The target is a bacterial protein containing a DUF4242 domain. The site joins helical residues to a patch of strands and the loops beside them, and the binder is an antibody Fv.

Target sequence: MAKPIYKVWFMNYKDPWYKLTTEEQNKLQKQVEESEKQVGGEYVMVCMSATEEWLAWGVVKYPDFESAQKHAENLFRMNWFDYVESKTYLGTEMPQA

Starting binder: VH: EVQLQQSGAELVKPGASVKLSCTASGFTIKNYFLHWVKQRPEQGLEWIGRIFPSDGDTKYDPKFQGKATITADTSSNAAYLQLSSLTSEDTAVYFCARQRGSRFYWGQGTLVTVSS VL: DIVLTQSPASLAVSLGQRATISCRASESLNPFQLLGMHWYQQKPGQPPKLLIYRALFLASGIPTRFSGSGSRTDFTLTINPVEADDVATYYCQQTGGARVAFGGGTKLEIK

Here is the predicted structure of the unmutated complex.
């Protein structure tokens, strides 16, 4: 059975995000959520940041590394990073002794 | 110290125009949305519009289309609000504000009094 | 476009008691739209001062007797206990996109 891959992500909206209408913002957000669902991504948690460095952070679980890669490719194709600054970390659960 | 310094109070006649200024110190305006907000005496806050100075992108509340014109001058590090065809309904305090993320950082406000 | 409706328009509260101010959005806000929900205090002759950001969190230097809560359409600012320094007008704000919305304001007085 393939090992799950966990992604920790932190995000801020860039200035171009604040030029979009609410409808355009909702469309982009929906596309991201649809991509996560398509690749089998599961939101483990989504948090509003209580400090000012980041707006939000969270954890997504993927069935395998290829699924995480496919989601990243979808984000690049939709120009997501024109609107969102992010920092991400990928890893697997620590093995049990 | 980061500050927005607004121009002084204005006393103007109906039908005239006025141009208010908002000068930044401690930061460069070209990298931030700058907003204008109206507050009539003893009334609430009304968003007028905003500008992104580096490309001049503006957005207005429909209520202020044709009434308000927002401009910016990056060389003088200032934004401007021009109000045309003044009436008594334009008597208000006008605030400028810098947006960083979703937060506003406010200037001190400028009182405009429209009086015959 | 999001319209914010505050209630009540004015509120008189005894010192030491709890004040509750409501802000209702014209449409349901998703969790990411909450990142742009803020509460301000304004005293006469002053610009608005940030109290609560992202609907829930205290701004720097704000006492813990102020708190924010809510989601979707209904948001609440609570002041408990009310002190004399809290006499002011309070506004909710939504700044999530190209437009900005303000609530109509709530004037707090000591009875």

All structures and binding outcomes here are computational estimates, and none has been measured. Numbering runs sequentially along each chain. Binder residues are marked heavy or light, and all others belong to the target. Each mutant is made from the reference, the best design so far, and compared with it.

Problem. Heavy Gly101, in CDR-H3, only grazes Tyr18. Should we worry about heavy G101R?

Solution. No, it is predicted to enhance binding, and the mutant becomes the reference. The arginine hydrogen-bonds to Asn12 and packs against Asn12 and Leu55, while the light chain gains contacts with Val46, Met48 and Ala50. A long side chain probably fills space that glycine leaves empty.

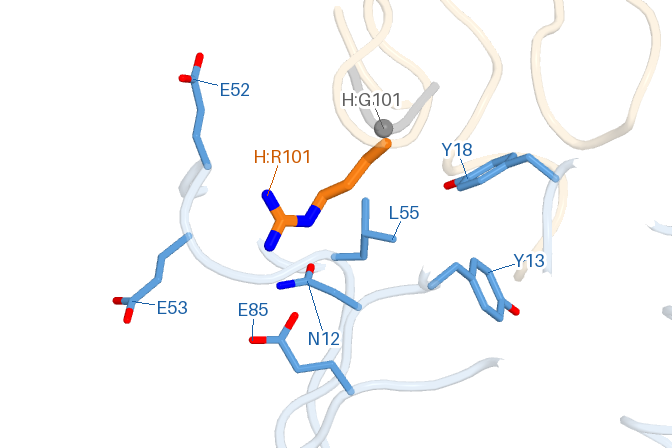
Heavy G101R near Asn12, Tyr18 and Leu55, with the old side chain gray, the new one orange and target residues blue. These views use one predicted model apiece and draw its polar contacts as dashes; only those that persist from model to model count as bonds in the text.

Problem. Heavy Asp55, in CDR-H2, forms a salt bridge with Lys19. What is the verdict on heavy D55Y?

Solution. It is highly detrimental to predicted binding. The tyrosine hardly reaches Lys19, and heavy Asp57 stops packing on that lysine too. An uncharged ring seems a poor replacement for a carboxylate beside this positive charge.

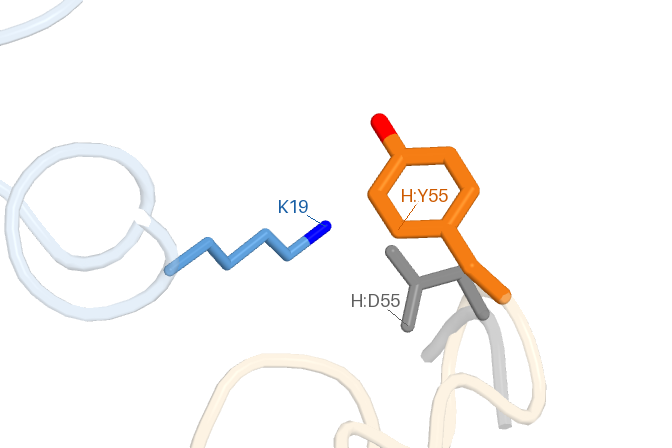
Heavy D55Y beside Lys19.

Problem. Heavy Phe52 packs on Asp15 and Lys19, and light Phe32, in CDR-L1, on Val46. Following heavy F52Y and light F32W, how does the binder compare with the reference?

Solution. It is predicted to bind better, and both substitutions are kept. The tyrosine preserves the packing and adds a hydrogen bond to Asp15. The larger tryptophan spans Trp9, Gln29 and Val46. Either addition could explain the gain.

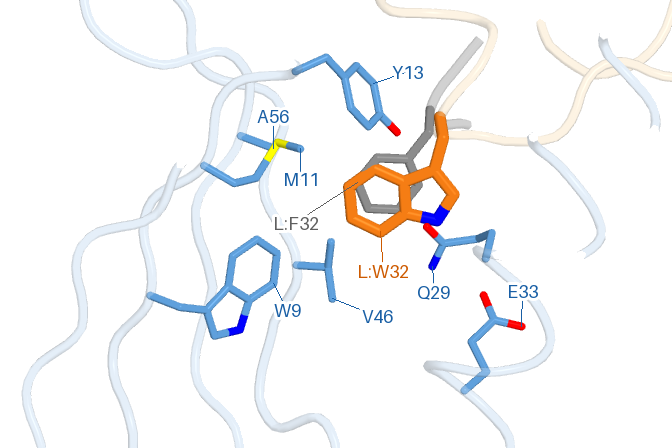
Light F32W with Trp9, Gln29 and Val46.

Problem. Heavy Tyr52 hydrogen-bonds to Asp15 and lies against Lys19, the salt-bridge partner of heavy Asp55. Does the binder attach better after heavy Y52V and heavy D55Y?

Solution. No, it is expected to attach far less well. Valine makes no lasting target contact, and the new tyrosine only skims Lys19. Since heavy D55Y is very costly alone, the valine's share is unclear.

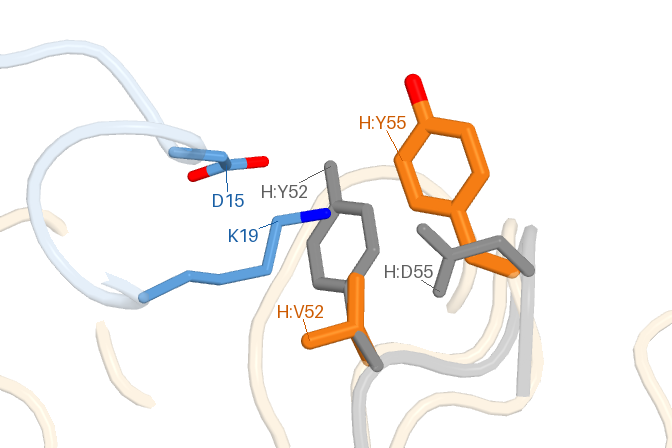
Heavy Y52V and D55Y with Asp15 and Lys19.

Problem. Heavy Phe33, in CDR-H1, packs on Asp15, Tyr18 and Lys19. Light Arg54, in CDR-L2, rests on Leu55 and hydrogen-bonds to the backbone of Ser49, Thr51 and Trp54. Should the mutant with heavy F33L and light R54E bind worse?

Solution. Yes, it is predicted to bind worse. Leucine gains a backbone hydrogen bond to Asp15 but gives up Lys19. Glutamate keeps only the Leu55 contact. It cannot donate hydrogen bonds to backbone carbonyls as arginine does, and it brings negative charge toward an acidic loop. That is a plausible cause, though the leucine may contribute.

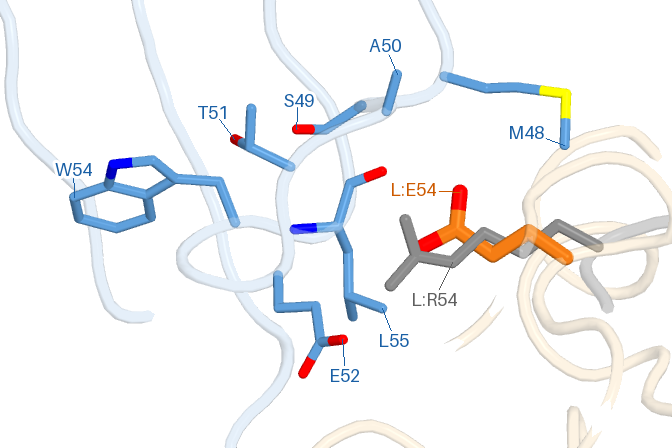
Light R54E beside Ser49, Thr51, Trp54 and Leu55.

Problem. Heavy Arg50 brushes Tyr18 and Lys19, while heavy Arg101 engages Asn12 and Leu55. State whether heavy R50Y with heavy R101K is favourable or unfavourable.

Solution. Neither; the prediction is neutral, and the reference stands. The tyrosine remains peripheral. Lysine, also long and positive, repeats the arginine's contacts and adds hydrogen bonds to the backbone of Glu52 and Glu53. Heavy Asp57 loses its salt bridge with Lys19 at no evident net cost.

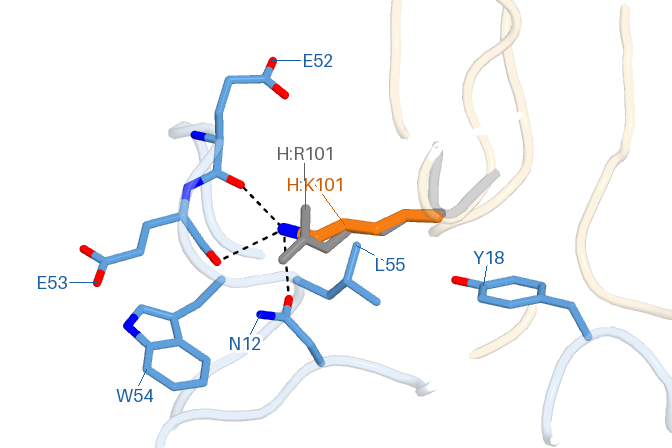
Heavy R101K among Asn12, Glu52, Glu53 and Leu55.

Problem. Light Leu34 packs on Met48, and light Gly97, in CDR-L3, lightly touches Tyr18, Leu20 and Gln25. Should we worry about light L34A with light G97R?

Solution. Yes, binding is predicted to worsen. Alanine scarcely reaches Met48, while arginine settles against Thr22. Hydrogen bonds disappear between light Asn30 and Asn26, and between the backbones of light Ala98 and Tyr18. Both reduced hydrophobic packing and disturbed loops may matter.

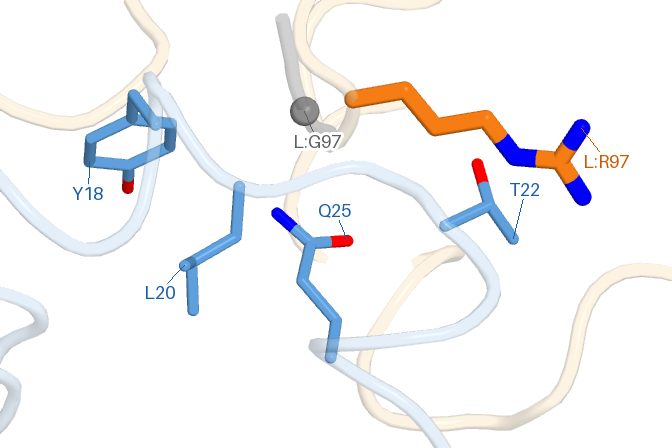
Light G97R near Tyr18, Leu20, Thr22 and Gln25.

Problem. Heavy Phe33 covers Asp15, Tyr18 and Lys19, whereas light Leu56 only grazes Met48. What is the verdict on heavy F33N with light L56Y?

Solution. It is neutral in the prediction. Asparagine trades packing on Tyr18 and Lys19 for hydrogen bonds with Asp15, and tyrosine packs on Met48. Gains may offset losses, but the ring at heavy 33 appears replaceable. This points toward light R54E in the earlier pairing with heavy F33L.

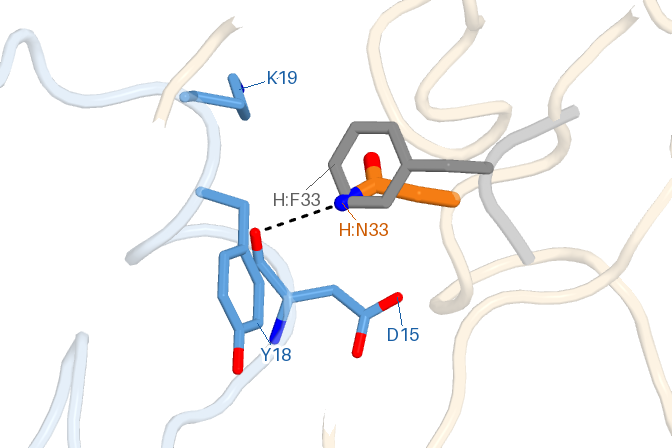
Heavy F33N with Asp15, Tyr18 and Lys19.

Problem. Heavy Asp57 packs on Lys19 and forms a salt bridge with it, and light Gly97 sits loosely by Tyr18, Leu20 and Gln25. Following heavy D57F and light G97L, how does the binder compare?

Solution. It is modelled as binding worse. Phenylalanine keeps the packing without the charge pair, and leucine only brushes Thr22. The hydrogen bonds from light Asn30 to Asn26 and light Ala98 to Tyr18 vanish, as in the mutant with light G97R. Because neutral mutants also lose this salt bridge, the light-chain disturbance may matter more.

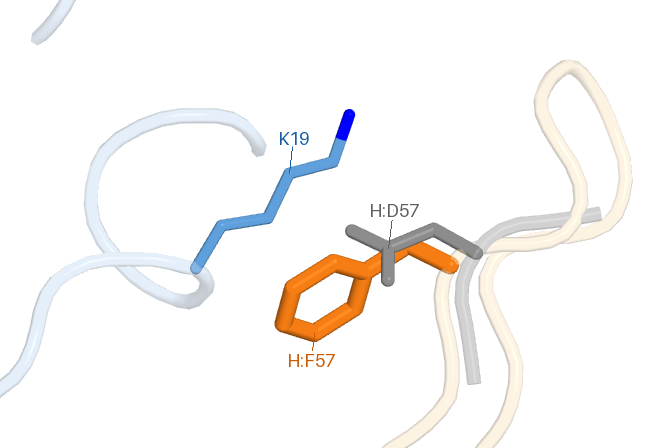
Heavy D57F beside Lys19.

Problem. Heavy Arg50 is at the edge of Tyr18 and Lys19, and light Phe57 lies across Met48, Ser49 and Ala50. Does the binder attach better after heavy R50Y and light F57E?

Solution. No, it is expected to attach less well. The tyrosine just touches Lys19, the glutamate just touches Met48, and light Tyr53 loses its hydrogen bond to the Ala50 backbone. Heavy R50Y also occurs in a neutral mutant, so the likelier cause is exchanging a ring for a charge on a largely nonpolar patch.

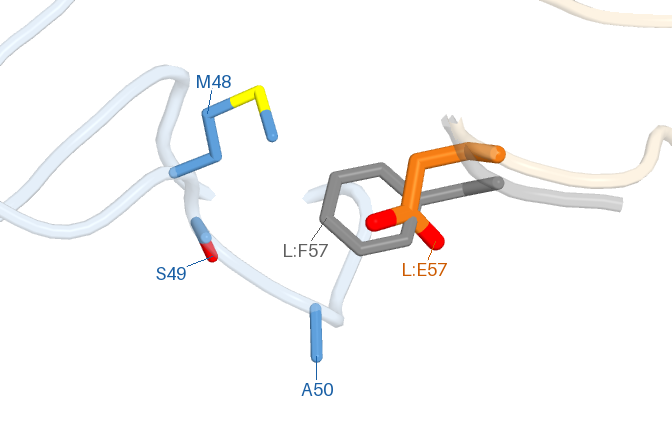
Light F57E with Met48, Ser49 and Ala50.

Problem. Heavy Arg101 hydrogen-bonds to Asn12 and packs on Asn12 and Leu55. Should the heavy R101L mutant bind worse?

Solution. No, it should bind about as well, by prediction. Leucine drops the hydrogen bond but keeps the packing. With arginine, lysine and leucine all serving, the advantage over glycine probably comes from filling space more than from charge.

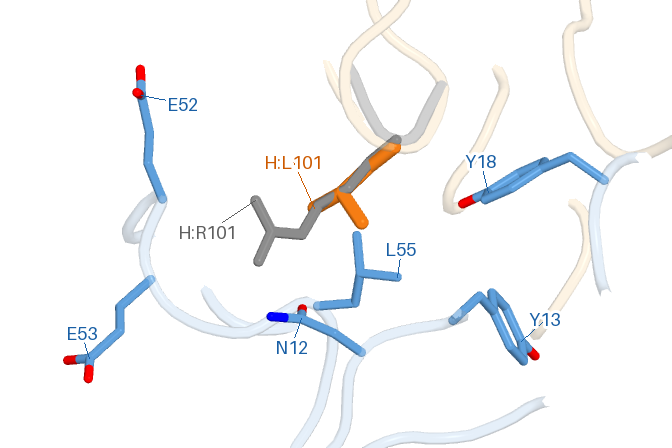
Heavy R101L near Asn12 and Leu55.

Problem. Heavy Asn31 has marginal contact with Asp15, as light Leu56 has with Met48. State whether heavy N31M with light L56H is favourable or unfavourable.

Solution. Neither; computed binding is about unchanged. Methionine stays marginal, histidine packs on Met48, and the heavy Asp57 salt bridge is lost. Both substituted positions seem to be tolerant edges of the interface.

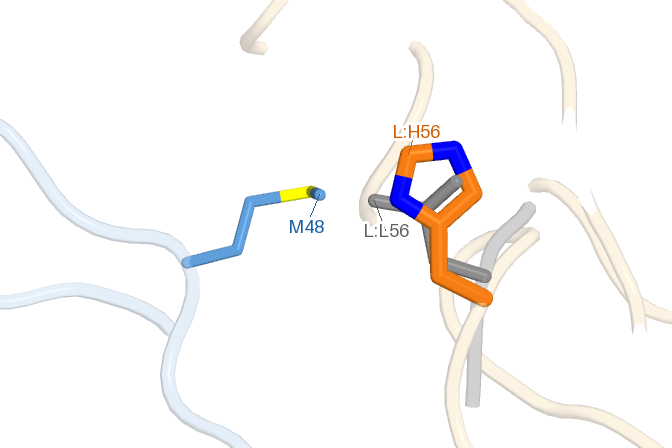
Light L56H beside Met48.

Problem. Light Leu34, in CDR-L1, rests against Met48. Should we worry about light L34P?

Solution. Yes, predicted binding weakens. Proline still packs on Met48, but the backbone hydrogen bond between light Ala98 and Tyr18 is lost, as in the mutant with light L34A. Leucine may help hold the neighbouring loops in place, which a shorter side chain does less well.

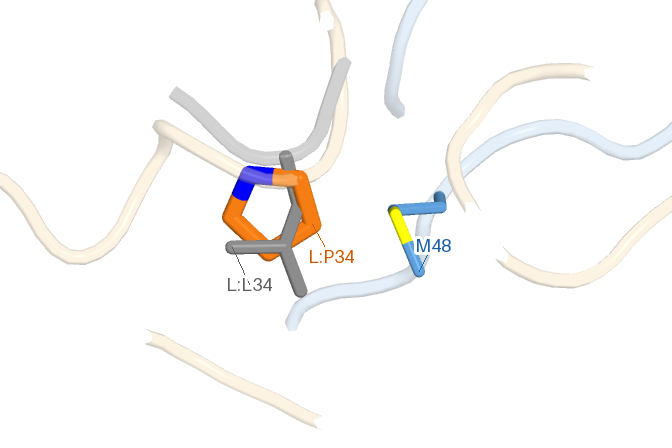
Light L34P beside Met48.

Problem. Heavy Asn31 only skims Asp15. What is the verdict on heavy N31D?

Solution. Its predicted effect is neutral. Aspartate stays just as peripheral, probably too far from Asp15 for the like charges to matter much.

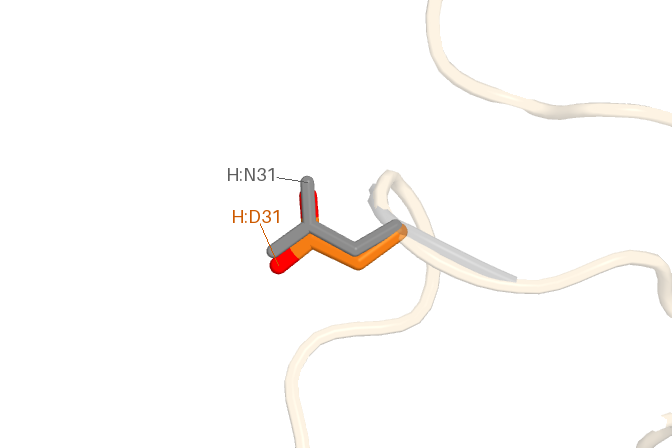
Heavy N31D, with no target residue near enough to be drawn.

Problem. Light Leu56 grazes Met48, and light Gly97 grazes Tyr18, Leu20 and Gln25. Following light L56I and light G97Q, how does the binder compare?

Solution. It is predicted to bind comparably. Isoleucine packs on Met48, and glutamine keeps the glycine's faint contacts while also brushing Thr22. The nearby hydrogen bonds survive, so light 97 need not be glycine. The contacts do not explain why glutamine spares bonds that the arginine and leucine mutants lose.

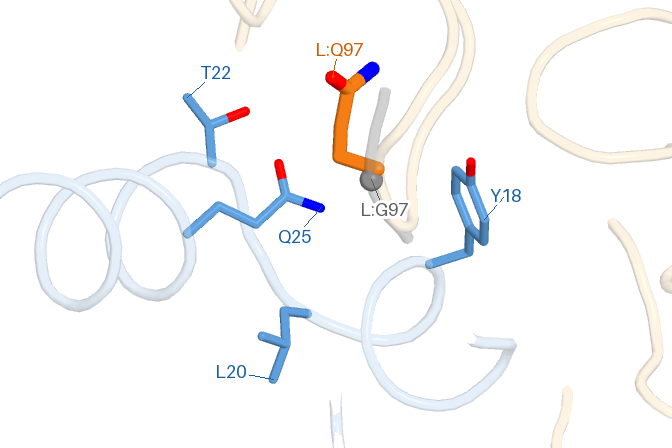
Light G97Q near Tyr18, Leu20, Thr22 and Gln25.

Problem. Light Pro31 just reaches Met48, and light Thr95 just reaches Tyr18. Does the binder attach better after light P31R and light T95A?

Solution. Yes, it is predicted to attach better, and this mutant becomes the reference. Arginine packs on Val46, while alanine remains marginal. Heavy Arg101 gains packing on Tyr18 and a hydrogen bond to the Glu52 backbone. The new side chains may let the loops seat more closely, but neither can be credited alone.

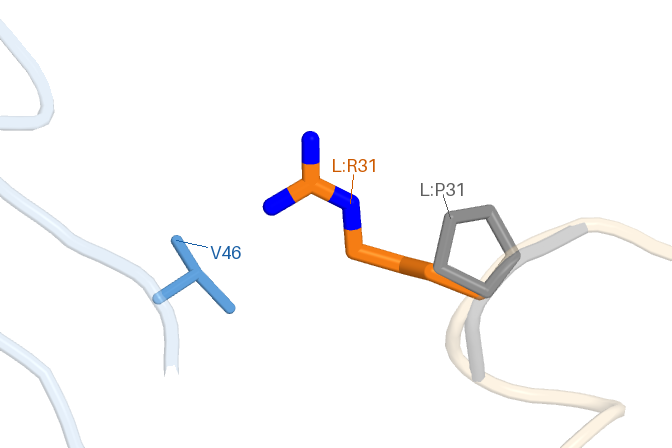
Light P31R beside Val46.

Problem. Heavy Asp57 packs and forms a salt bridge with Lys19, and light Arg31 packs on Val46. Should the mutant with heavy D57E and light R31F bind worse?

Solution. Yes, it is computed to bind worse. Glutamate retains both interactions, and phenylalanine spreads over Val46, Cys47 and Met48, although light Arg54 loses its packing on Met48. The contacts give no clear explanation, and wider packing does not guarantee a gain.

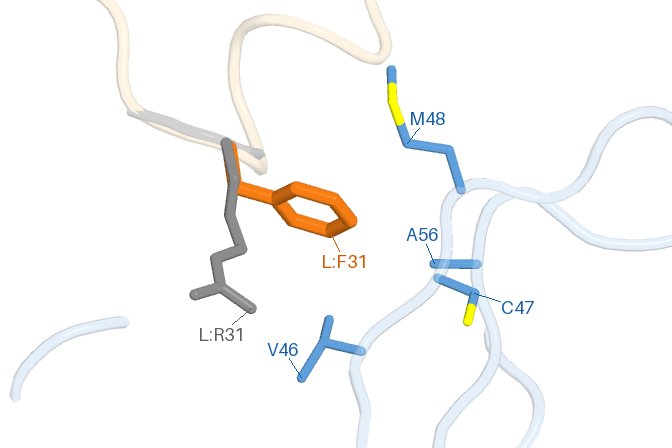
Light R31F with Val46, Cys47 and Met48.

The best design carries heavy F52Y and G101R with light P31R, F32W and T95A. It is predicted to bind far better than the starting antibody, and its interface is modelled with confidence.

Final binder: VH: EVQLQQSGAELVKPGASVKLSCTASGFTIKNYFLHWVKQRPEQGLEWIGRIYPSDGDTKYDPKFQGKATITADTSSNAAYLQLSSLTSEDTAVYFCARQRRSRFYWGQGTLVTVSS VL: DIVLTQSPASLAVSLGQRATISCRASESLNRWQLLGMHWYQQKPGQPPKLLIYRALFLASGIPTRFSGSGSRTDFTLTINPVEADDVATYYCQQAGGARVAFGGGTKLEIK

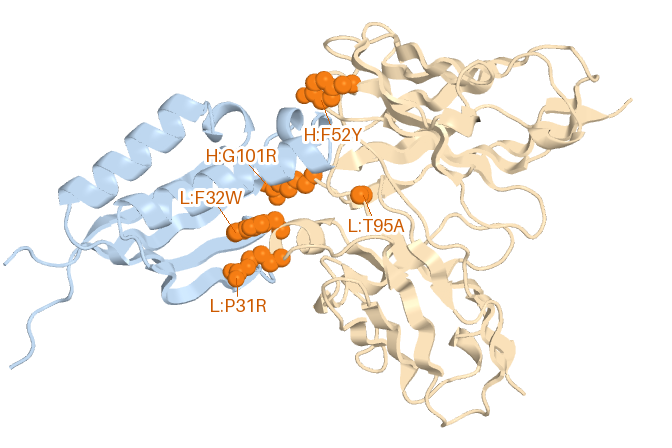
The final complex, with the target pale blue, the binder pale orange and side chains that differ from the start as orange spheres.

Around Asp15 and Lys19, the predictions favor aspartate at heavy 55 to pair with the lysine, supported by tyrosine at heavy 52 and, less certainly, aspartate at heavy 57. Heavy 101 needs enough side chain to pack on Asn12 and Leu55, with charge optional. Heavy Arg103 pairs with Glu52, though its importance is untested.

Along the strands and the adjoining loop, the predictions favor tryptophan at light 32 over Trp9, Gln29 and Val46, leucine at light 34 and phenylalanine at light 57 against Met48, and arginine at light 54 to bond with the loop backbone. The preferred design also has arginine at light 31 with alanine at light 95, and keeps the backbone pairing of light Ala98 with Tyr18. Heavy 31 and light 56 appear permissive.

The clearest thing to avoid is tyrosine at heavy 55, followed by proline at light 34. On the weaker evidence of paired substitutions, the predictions also disfavor glutamate at light 54 or 57, alanine at light 34, and arginine or leucine at light 97.